# Side-chain swaps in a minibinder against a bacterial DUF5678 domain-containing protein

Target sequence: MSKKELFEKNLVLTTEFSRYVLEHPEVAEQIPKDAVVVILPEYDQEIAGENLKVAEARREKNQPMILVRVKRLAPPRKSRLIRPIVEMVPA

Starting binder sequence: DEEEEESEEDEENRRALEDFRRKMNDLVAQAKDEEIRRLLERFKDFYEPLVEKLSEMPPSVRDPTYSAFLQNFILVDDLFEFAEEDDDD

Predicted complex (target, then binder):
């Protein structure tokens, strides 16, 4: 997995976790201000492993770490495309 | 509407939100790789309406959610530098 692909997939995870917290504010109460938050997708151990490595390298002594284990992502329920432009490239 | 009762926590969260917005704009401007820049712009497009909706919520929901969001962003910031290193070999 390329570094750019890892970055893209983590942006998706971060976005979806933020949406989840907005819908379930009790989760935010479990996260101390000083915590290292790391998202661990159980369905993609390469991403989970890299995220944990980055979090551990950044974590300071006595700093809490909050693990957000994700078993799966729900599929998108609707297209998120807004007014896409569809072009044909002739063969 | 009233600003007189903004607590120290409210001020810290508001400042942190402003810093987050500034940092996101900085990352987009700093991105050398076009693909990374596009990803950051898509992320900015996702987070801005979320943050705006969050600012309309009661402090008891808003403040912990700001904190959680900011902690998530720190990880993205670290990964940005990692992703950009491939271009600078």
């Amino acid at each position: 997995m390329s570094k750019k692909e890892l970055f893209e997939k983590n942006l998706v995870l971060t976005t979806e976790f933020s949406r989840y917290v907005l819908e379930h504010p009790e989760v935010a109460e479990q996260i101390p201000k000083d915590a290292v938050v790391v998202i661990l997708p159980e369905y993609d151990q390469e991403i989970a492993g890299e995220n944990l490595k980055v979090a551990e390298a950044r974590r300071e002594k006595n700093q809490p770490m909050i693990l957000v284990r994700v078993k799966r992502l729900a599929p998108p329920r609707k297209s998120r495309l807004i007014r896409p432009i569809v072009e044909m490239v002739p063969a | 509407d009233e600003e007189e009762e903004e607590s120290e926590e409210d001020e810290e969260n508001r400042r942190a939100l402003e810093d987050f917005r500034r940092k996101m704009n900085d990352l987009v401007a700093q991105a050398k790789d076009e693909e990374i820049r596009r990803l950051l712009e898509r992320f900015k497009d996702f987070y801005e309406p979320l943050v705006e909706k969050l600012s309309e919520m009661p402090p008891s929901v808003r403040d912990p959610t700001y904190s959680a969001f900011l902690q998530n962003f720190i990880l993205v910031d670290d990964l940005f530098e990692f992703a950009e290193e491939d271009d600078d070999d």

All structures and changes in binding described here were computed, not measured.

## The margins of the interface

The first variant swapped binder valine 61 to glutamine and alanine 83 to arginine. Val61 had rested against target Pro25, and Ala83 against target Lys3 and Phe7. Computed binding went down, and no reliable pose emerged. Both swaps put longer, polar groups at nonpolar contacts, and arginine may have been repelled by target Lys3, but their effects could not be separated.

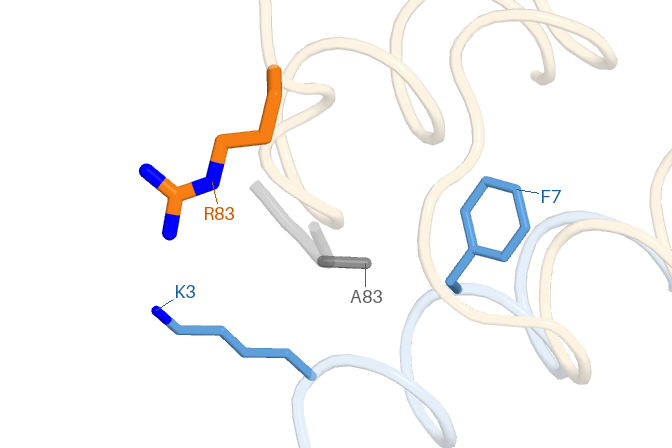
Alanine 83 to arginine, overlaid on the earlier pose near target Lys3 and Phe7, with the old side chain gray, the new one orange and target residues blue. Dashes in these pictures mark polar contacts in a single prediction; some don't hold up in repeat predictions, and the text doesn't count them.

Binder glutamate 9, which formed a salt bridge with target Lys33, was next shortened to aspartate. Computed binding held level. Asp9 made no lasting target contact, suggesting that the bridge had contributed little.

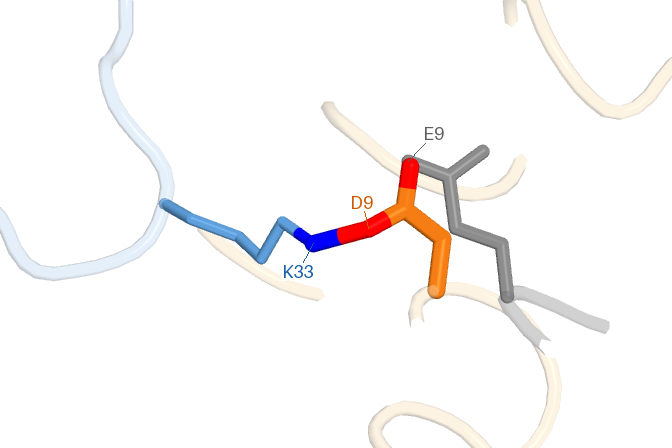
Glutamate 9 to aspartate, with target Lys33.

Leucine 75 to histidine and leucine 79 to serine altered binder residues that had touched target Val54 and Asn10, respectively. There was little change in computed binding. His75 only grazed target Val37, Val38 and Asn51, while Ser79 met Phe7 and hydrogen-bonded to Asn10, perhaps offsetting lost hydrophobic contact. The starting sequence remained the working design.

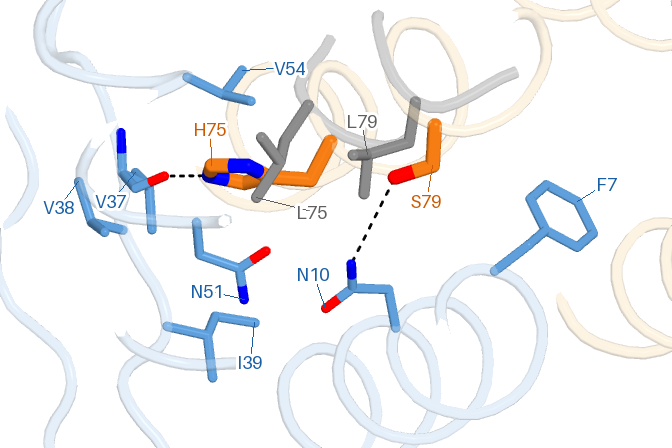
Leucine 75 to histidine and leucine 79 to serine, with target Phe7, Asn10, Val37, Val38, Asn51 and Val54.

## The target's helical face and neighboring strand

Binder asparagine 72, which lay against target Thr14, was swapped to alanine. Computed binding went up, and this variant became the working design. Ala72 contacted target Phe17 instead. A methyl group probably suited this nonpolar site better than an amide, which is costly to bury without hydrogen-bond partners.

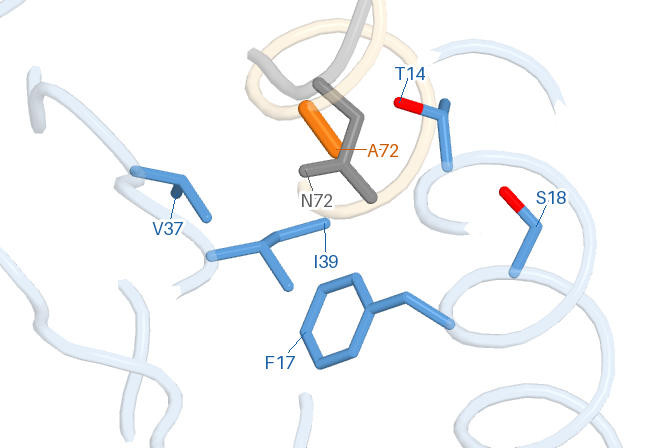
Asparagine 72 to alanine, with target Thr14, Phe17, Ser18, Val37 and Ile39.

The next variant combined tyrosine 47 to methionine with threonine 65 to valine. Binder Tyr47 had no persistent target contact, and Thr65 touched target Val21. Computed binding rose sharply, so both swaps were carried forward. Met47 reached target Thr15 and Ser18, while Val65 kept Val21 and added Pro25. Binder Leu50 also gained target Ser18, and binder Lys53 gained Leu22. Flexible methionine may have fitted where a rigid ring could not, and valine replaced a hydroxyl with a methyl beside nonpolar residues. Either or both could have driven the gain.

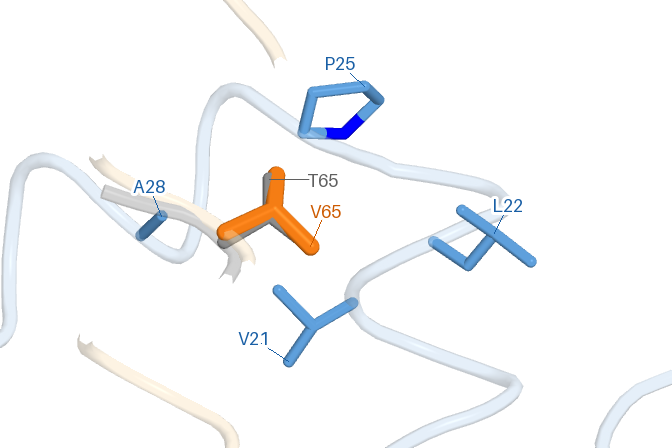
Threonine 65 to valine, with target Val21, Leu22, Pro25 and Ala28.

Leucine 50 to isoleucine was then paired with glutamine 71 to serine. Binder Leu50 had contacted target Ser18, Arg19 and Leu22; Gln71 had touched target Ile31, Lys33 and Val37 and hydrogen-bonded to the Lys33 backbone. A steep fall in computed binding followed, with no dependable pose. Isoleucine branches close to the backbone and may have fitted the helix contact poorly, although the pairing left the cause open.

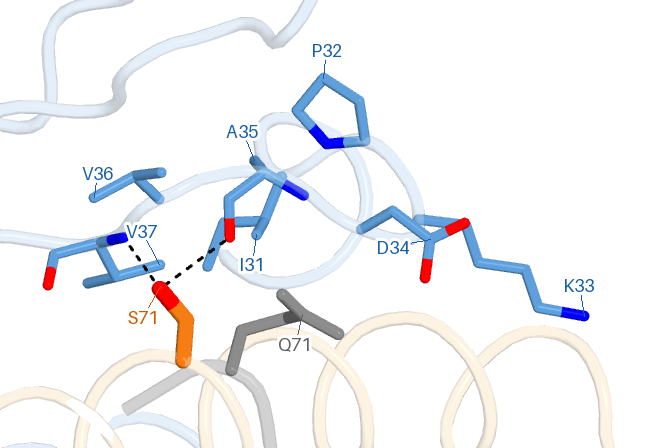
Glutamine 71 to serine, with the target segment from Ile31 to Val37.

Another variant swapped phenylalanine 43 to lysine and methionine 47 to phenylalanine. Binder Phe43 had covered target Leu11, Thr14 and Thr15, with Met47 alongside on Thr15 and Ser18. Computed binding dropped heavily, and the binder could not be placed with confidence. Plausible causes were a charge on a hydrophobic patch and the return of a rigid ring to position 47.

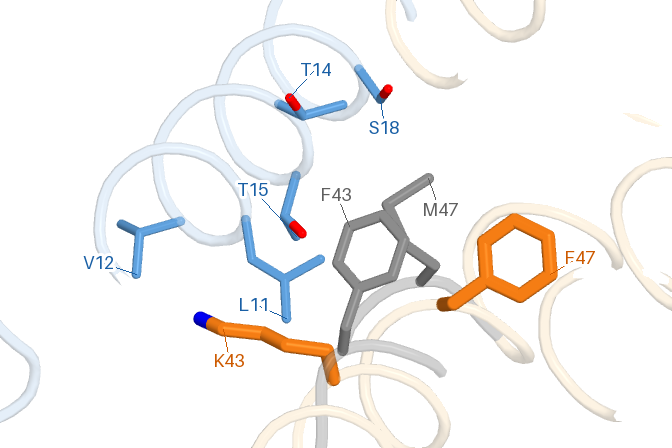
Phenylalanine 43 to lysine and methionine 47 to phenylalanine, with target Leu11, Thr14, Thr15 and Ser18.

Glutamine 71 to serine was tried again, now with alanine 83 to leucine. Binder Gln71 had lain along target Ile31, Lys33 and Val37, and Ala83 against target Lys3 and Phe7. Computed binding went up, and the pair entered the working design. Ser71 hydrogen-bonded to the backbone of target Ala35, touched Val37 and formed a backbone-to-backbone hydrogen bond with it. Leu83 added target Lys4 to its contacts. Serine may have let the target's strand come closer, while leucine covered more of the Phe7 patch. Neither swap was isolated, but serine was evidently tolerated, casting suspicion on Ile50 in the earlier pairing.

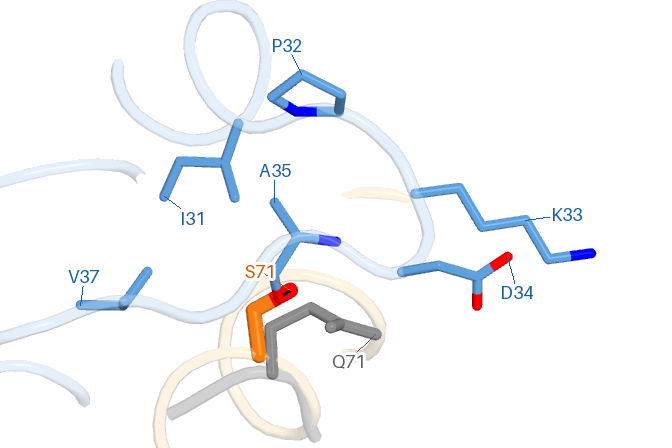
Glutamine 71 to serine, with target Ile31, Lys33, Ala35 and Val37.

## The binder's third helix and outlying positions

Binder aspartate 78, which lay against target Arg58 and formed a salt bridge with it, was swapped to asparagine. Computed binding was essentially unchanged. Asn78 kept the contact through a hydrogen bond, so the negative charge appeared dispensable.

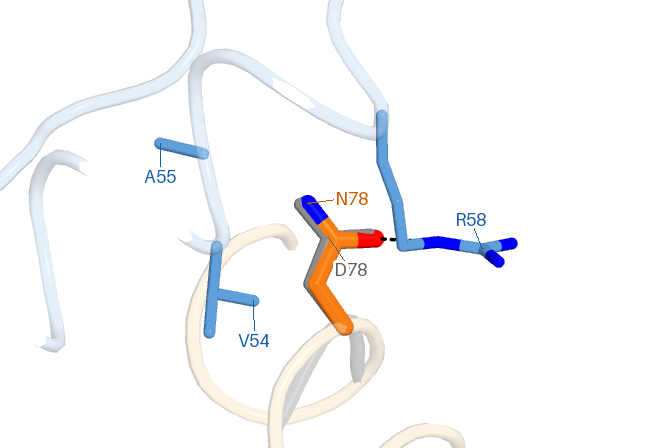
Aspartate 78 to asparagine, with target Val54, Ala55 and Arg58.

Alanine 68 to valine came together with phenylalanine 69 to isoleucine. Binder Ala68 had only brushed target Phe17, Val21, Ala28 and Ile31, and Phe69 had rested on target Ser18. Computed binding went down markedly. Val68 pressed against target Phe17 and Ser18, but Ile69 scarcely reached Ser18. Binder Lys53 and Leu54 lost target Leu22, and binder Leu50 lost Arg19. Extra bulk at 68 or loss of the ring at 69 may have shifted the helices, at a cost that new contacts elsewhere did not repay.

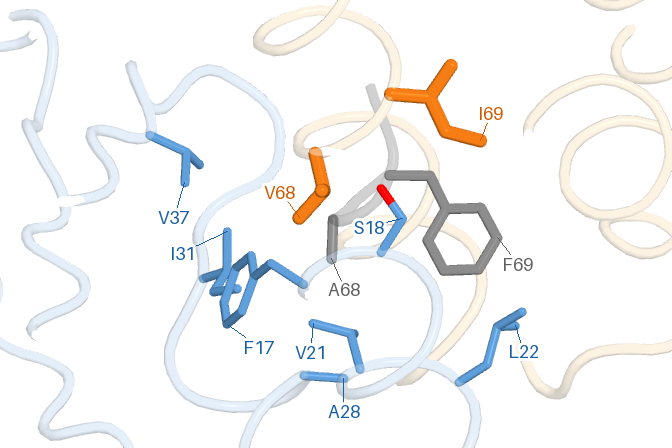
Alanine 68 to valine and phenylalanine 69 to isoleucine, with target Phe17, Ser18, Val21 and Leu22.

Alanine 16, in the binder's first helix and without a stable target contact, was swapped to lysine. This left computed binding about where it had been. Lys16 also stayed clear of the target, the likely reason it mattered so little.

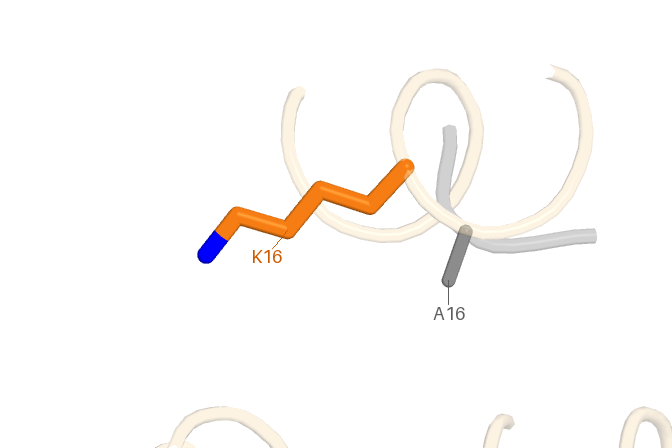
Alanine 16 to lysine, with no target residue near enough to be drawn.

Lysine 53 to arginine changed a binder residue that leaned on target Leu22. Computed binding stayed about the same. Arg53 preserved the contact, presumably because both side chains offer a long aliphatic stem.

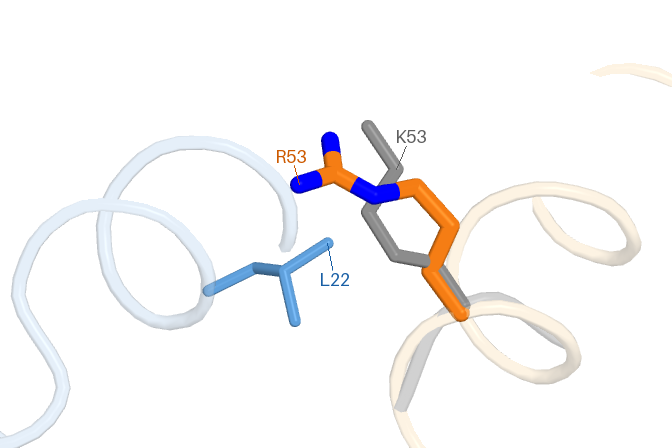
Lysine 53 to arginine, with target Leu22.

## Positions around target Phe7 and Leu22

Leucine 75 to asparagine was combined with valine 76 to isoleucine. Binder Leu75 had touched target Asn51, and Val76 had sat among target Phe7, Leu11 and Thr14. Computed binding fell substantially, with no credible pose. Position 75 had accepted polar histidine in an earlier background, so crowding at 76 was a reasonable suspect, though asparagine could also have weakened the helix.

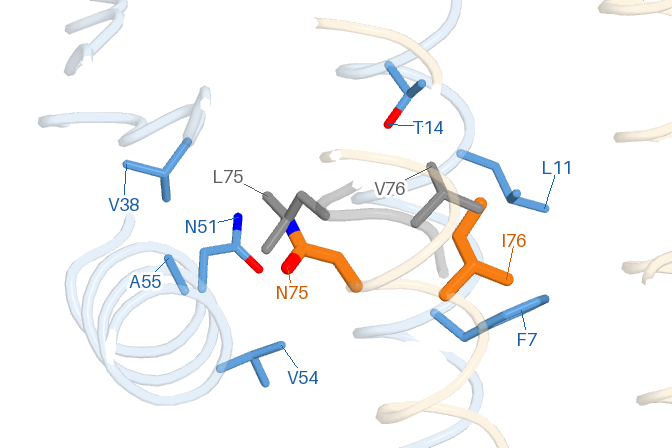
Leucine 75 to asparagine and valine 76 to isoleucine, with target Phe7, Leu11, Thr14, Asn51 and Val54.

Leucine 50 to isoleucine and valine 76 to isoleucine were then made together. Binder Leu50 had spanned target Ser18, Arg19 and Leu22, and Val76 target Phe7, Leu11 and Thr14. The loss in computed binding was large. Ile50 retained only Leu22, whereas Ile76 added Asn10. Binder Val65 lost target Pro25, Ala72 lost Phe17, and Ser71 lost its backbone-to-backbone bond with Val37. The altered shapes may have displaced the third helix. Every variant carrying either isoleucine fared poorly, but neither was tested alone.

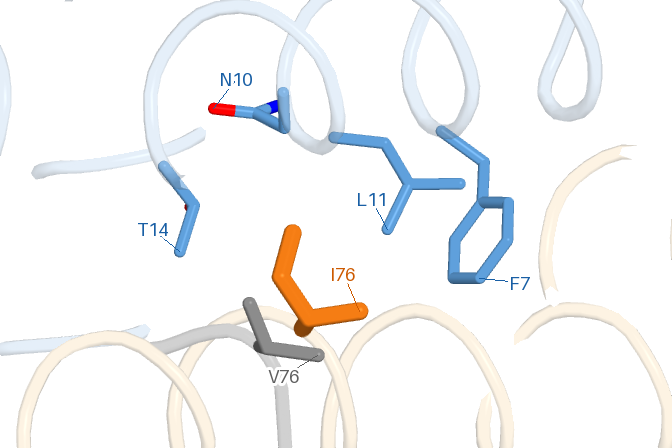
Valine 76 to isoleucine, with target Phe7, Asn10, Leu11 and Thr14.

A further variant swapped leucine 39 to tyrosine and serine 67 to glutamate. Binder Leu39 had contacted target Glu8, while Ser67 had just skimmed target Lys33. Computed binding did not move appreciably. Tyr39 added target Lys4 as binder Leu83 lost it, possibly an even exchange, and Glu67 formed no salt bridge with Lys33.

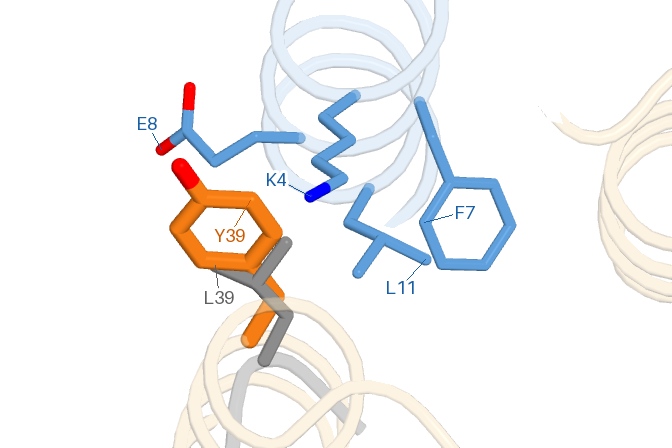
Leucine 39 to tyrosine, with target Lys4, Phe7, Glu8 and Leu11.

Isoleucine 36 to glutamine accompanied lysine 53 to tryptophan. Binder Ile36 had lain against target Lys4 and Phe7, and Lys53 against target Leu22. Computed binding went down steeply, and the pose became uncertain. Glutamine may have weakened the hydrophobic cover over Phe7, or tryptophan may have been too bulky beside Leu22.

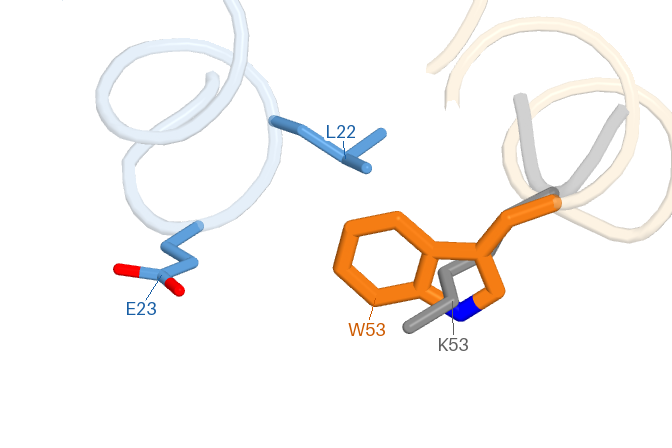
Lysine 53 to tryptophan, overlaid on the earlier pose near target Leu22 and Glu23.

Isoleucine 36 to glutamate was paired with arginine 42 to phenylalanine. Binder Ile36 had touched target Lys4 and Phe7, while Arg42 had no consistent target contact in the working design. The variant showed a large drop in computed binding and gave no trustworthy pose. A carboxylate beside Phe7 may have cost more than any attraction to Lys4 returned, although Phe42 could have contributed.

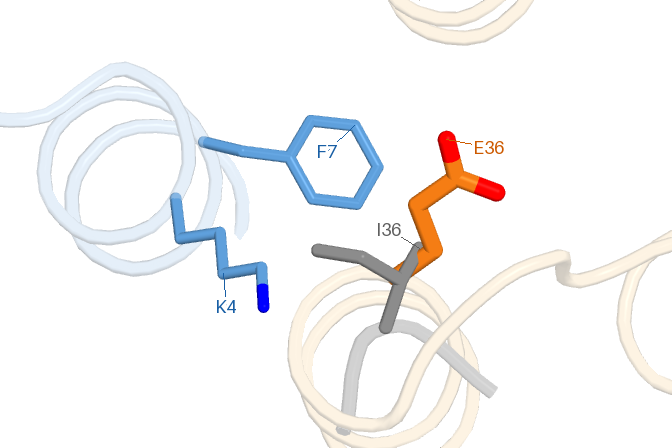
Isoleucine 36 to glutamate, overlaid on the earlier pose near target Lys4 and Phe7.

## The complete interface

The best design carried tyrosine 47 to methionine, threonine 65 to valine, glutamine 71 to serine, asparagine 72 to alanine and alanine 83 to leucine. Its computed binding was far above that of the start, and its interface was predicted with confidence.

Final binder sequence: DEEEEESEEDEENRRALEDFRRKMNDLVAQAKDEEIRRLLERFKDFMEPLVEKLSEMPPSVRDPVYSAFLSAFILVDDLFEFLEEDDDD

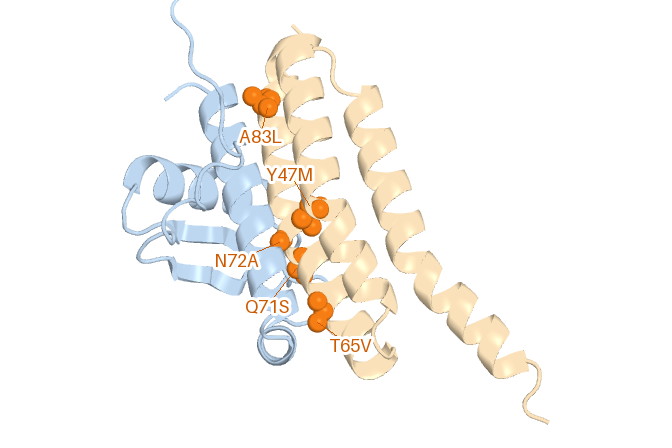
The final complex, with the target pale blue, the binder pale orange and the side chains that differ from the start as orange spheres.

The predictions favored a continuous nonpolar surface from the binder's second and third helices. Binder Ile36, Leu40, Val76, Leu79, Phe80 and Leu83 surrounded target Phe7, and binder Phe43 covered Leu11 and Thr14. Flexible Met47 and Leu50 continued along target Thr15 to Leu22, with Val65 on target Val21 and Pro25 and Phe69 on Ser18. Small residues suited binder position 72, where alanine faced target Phe17, and apparently 71, where serine bonded to the target backbone. The salt bridges from binder positions 9 and 78 seemed optional.

The predictions disfavored variants with polar or charged residues at binder positions 36, 43 or 61, arginine at 83, rings at 47 or 53, isoleucine at 50 or 76, or the Val68 and Ile69 pair. These cautions all came from paired swaps, so blame for any single residue remained an inference.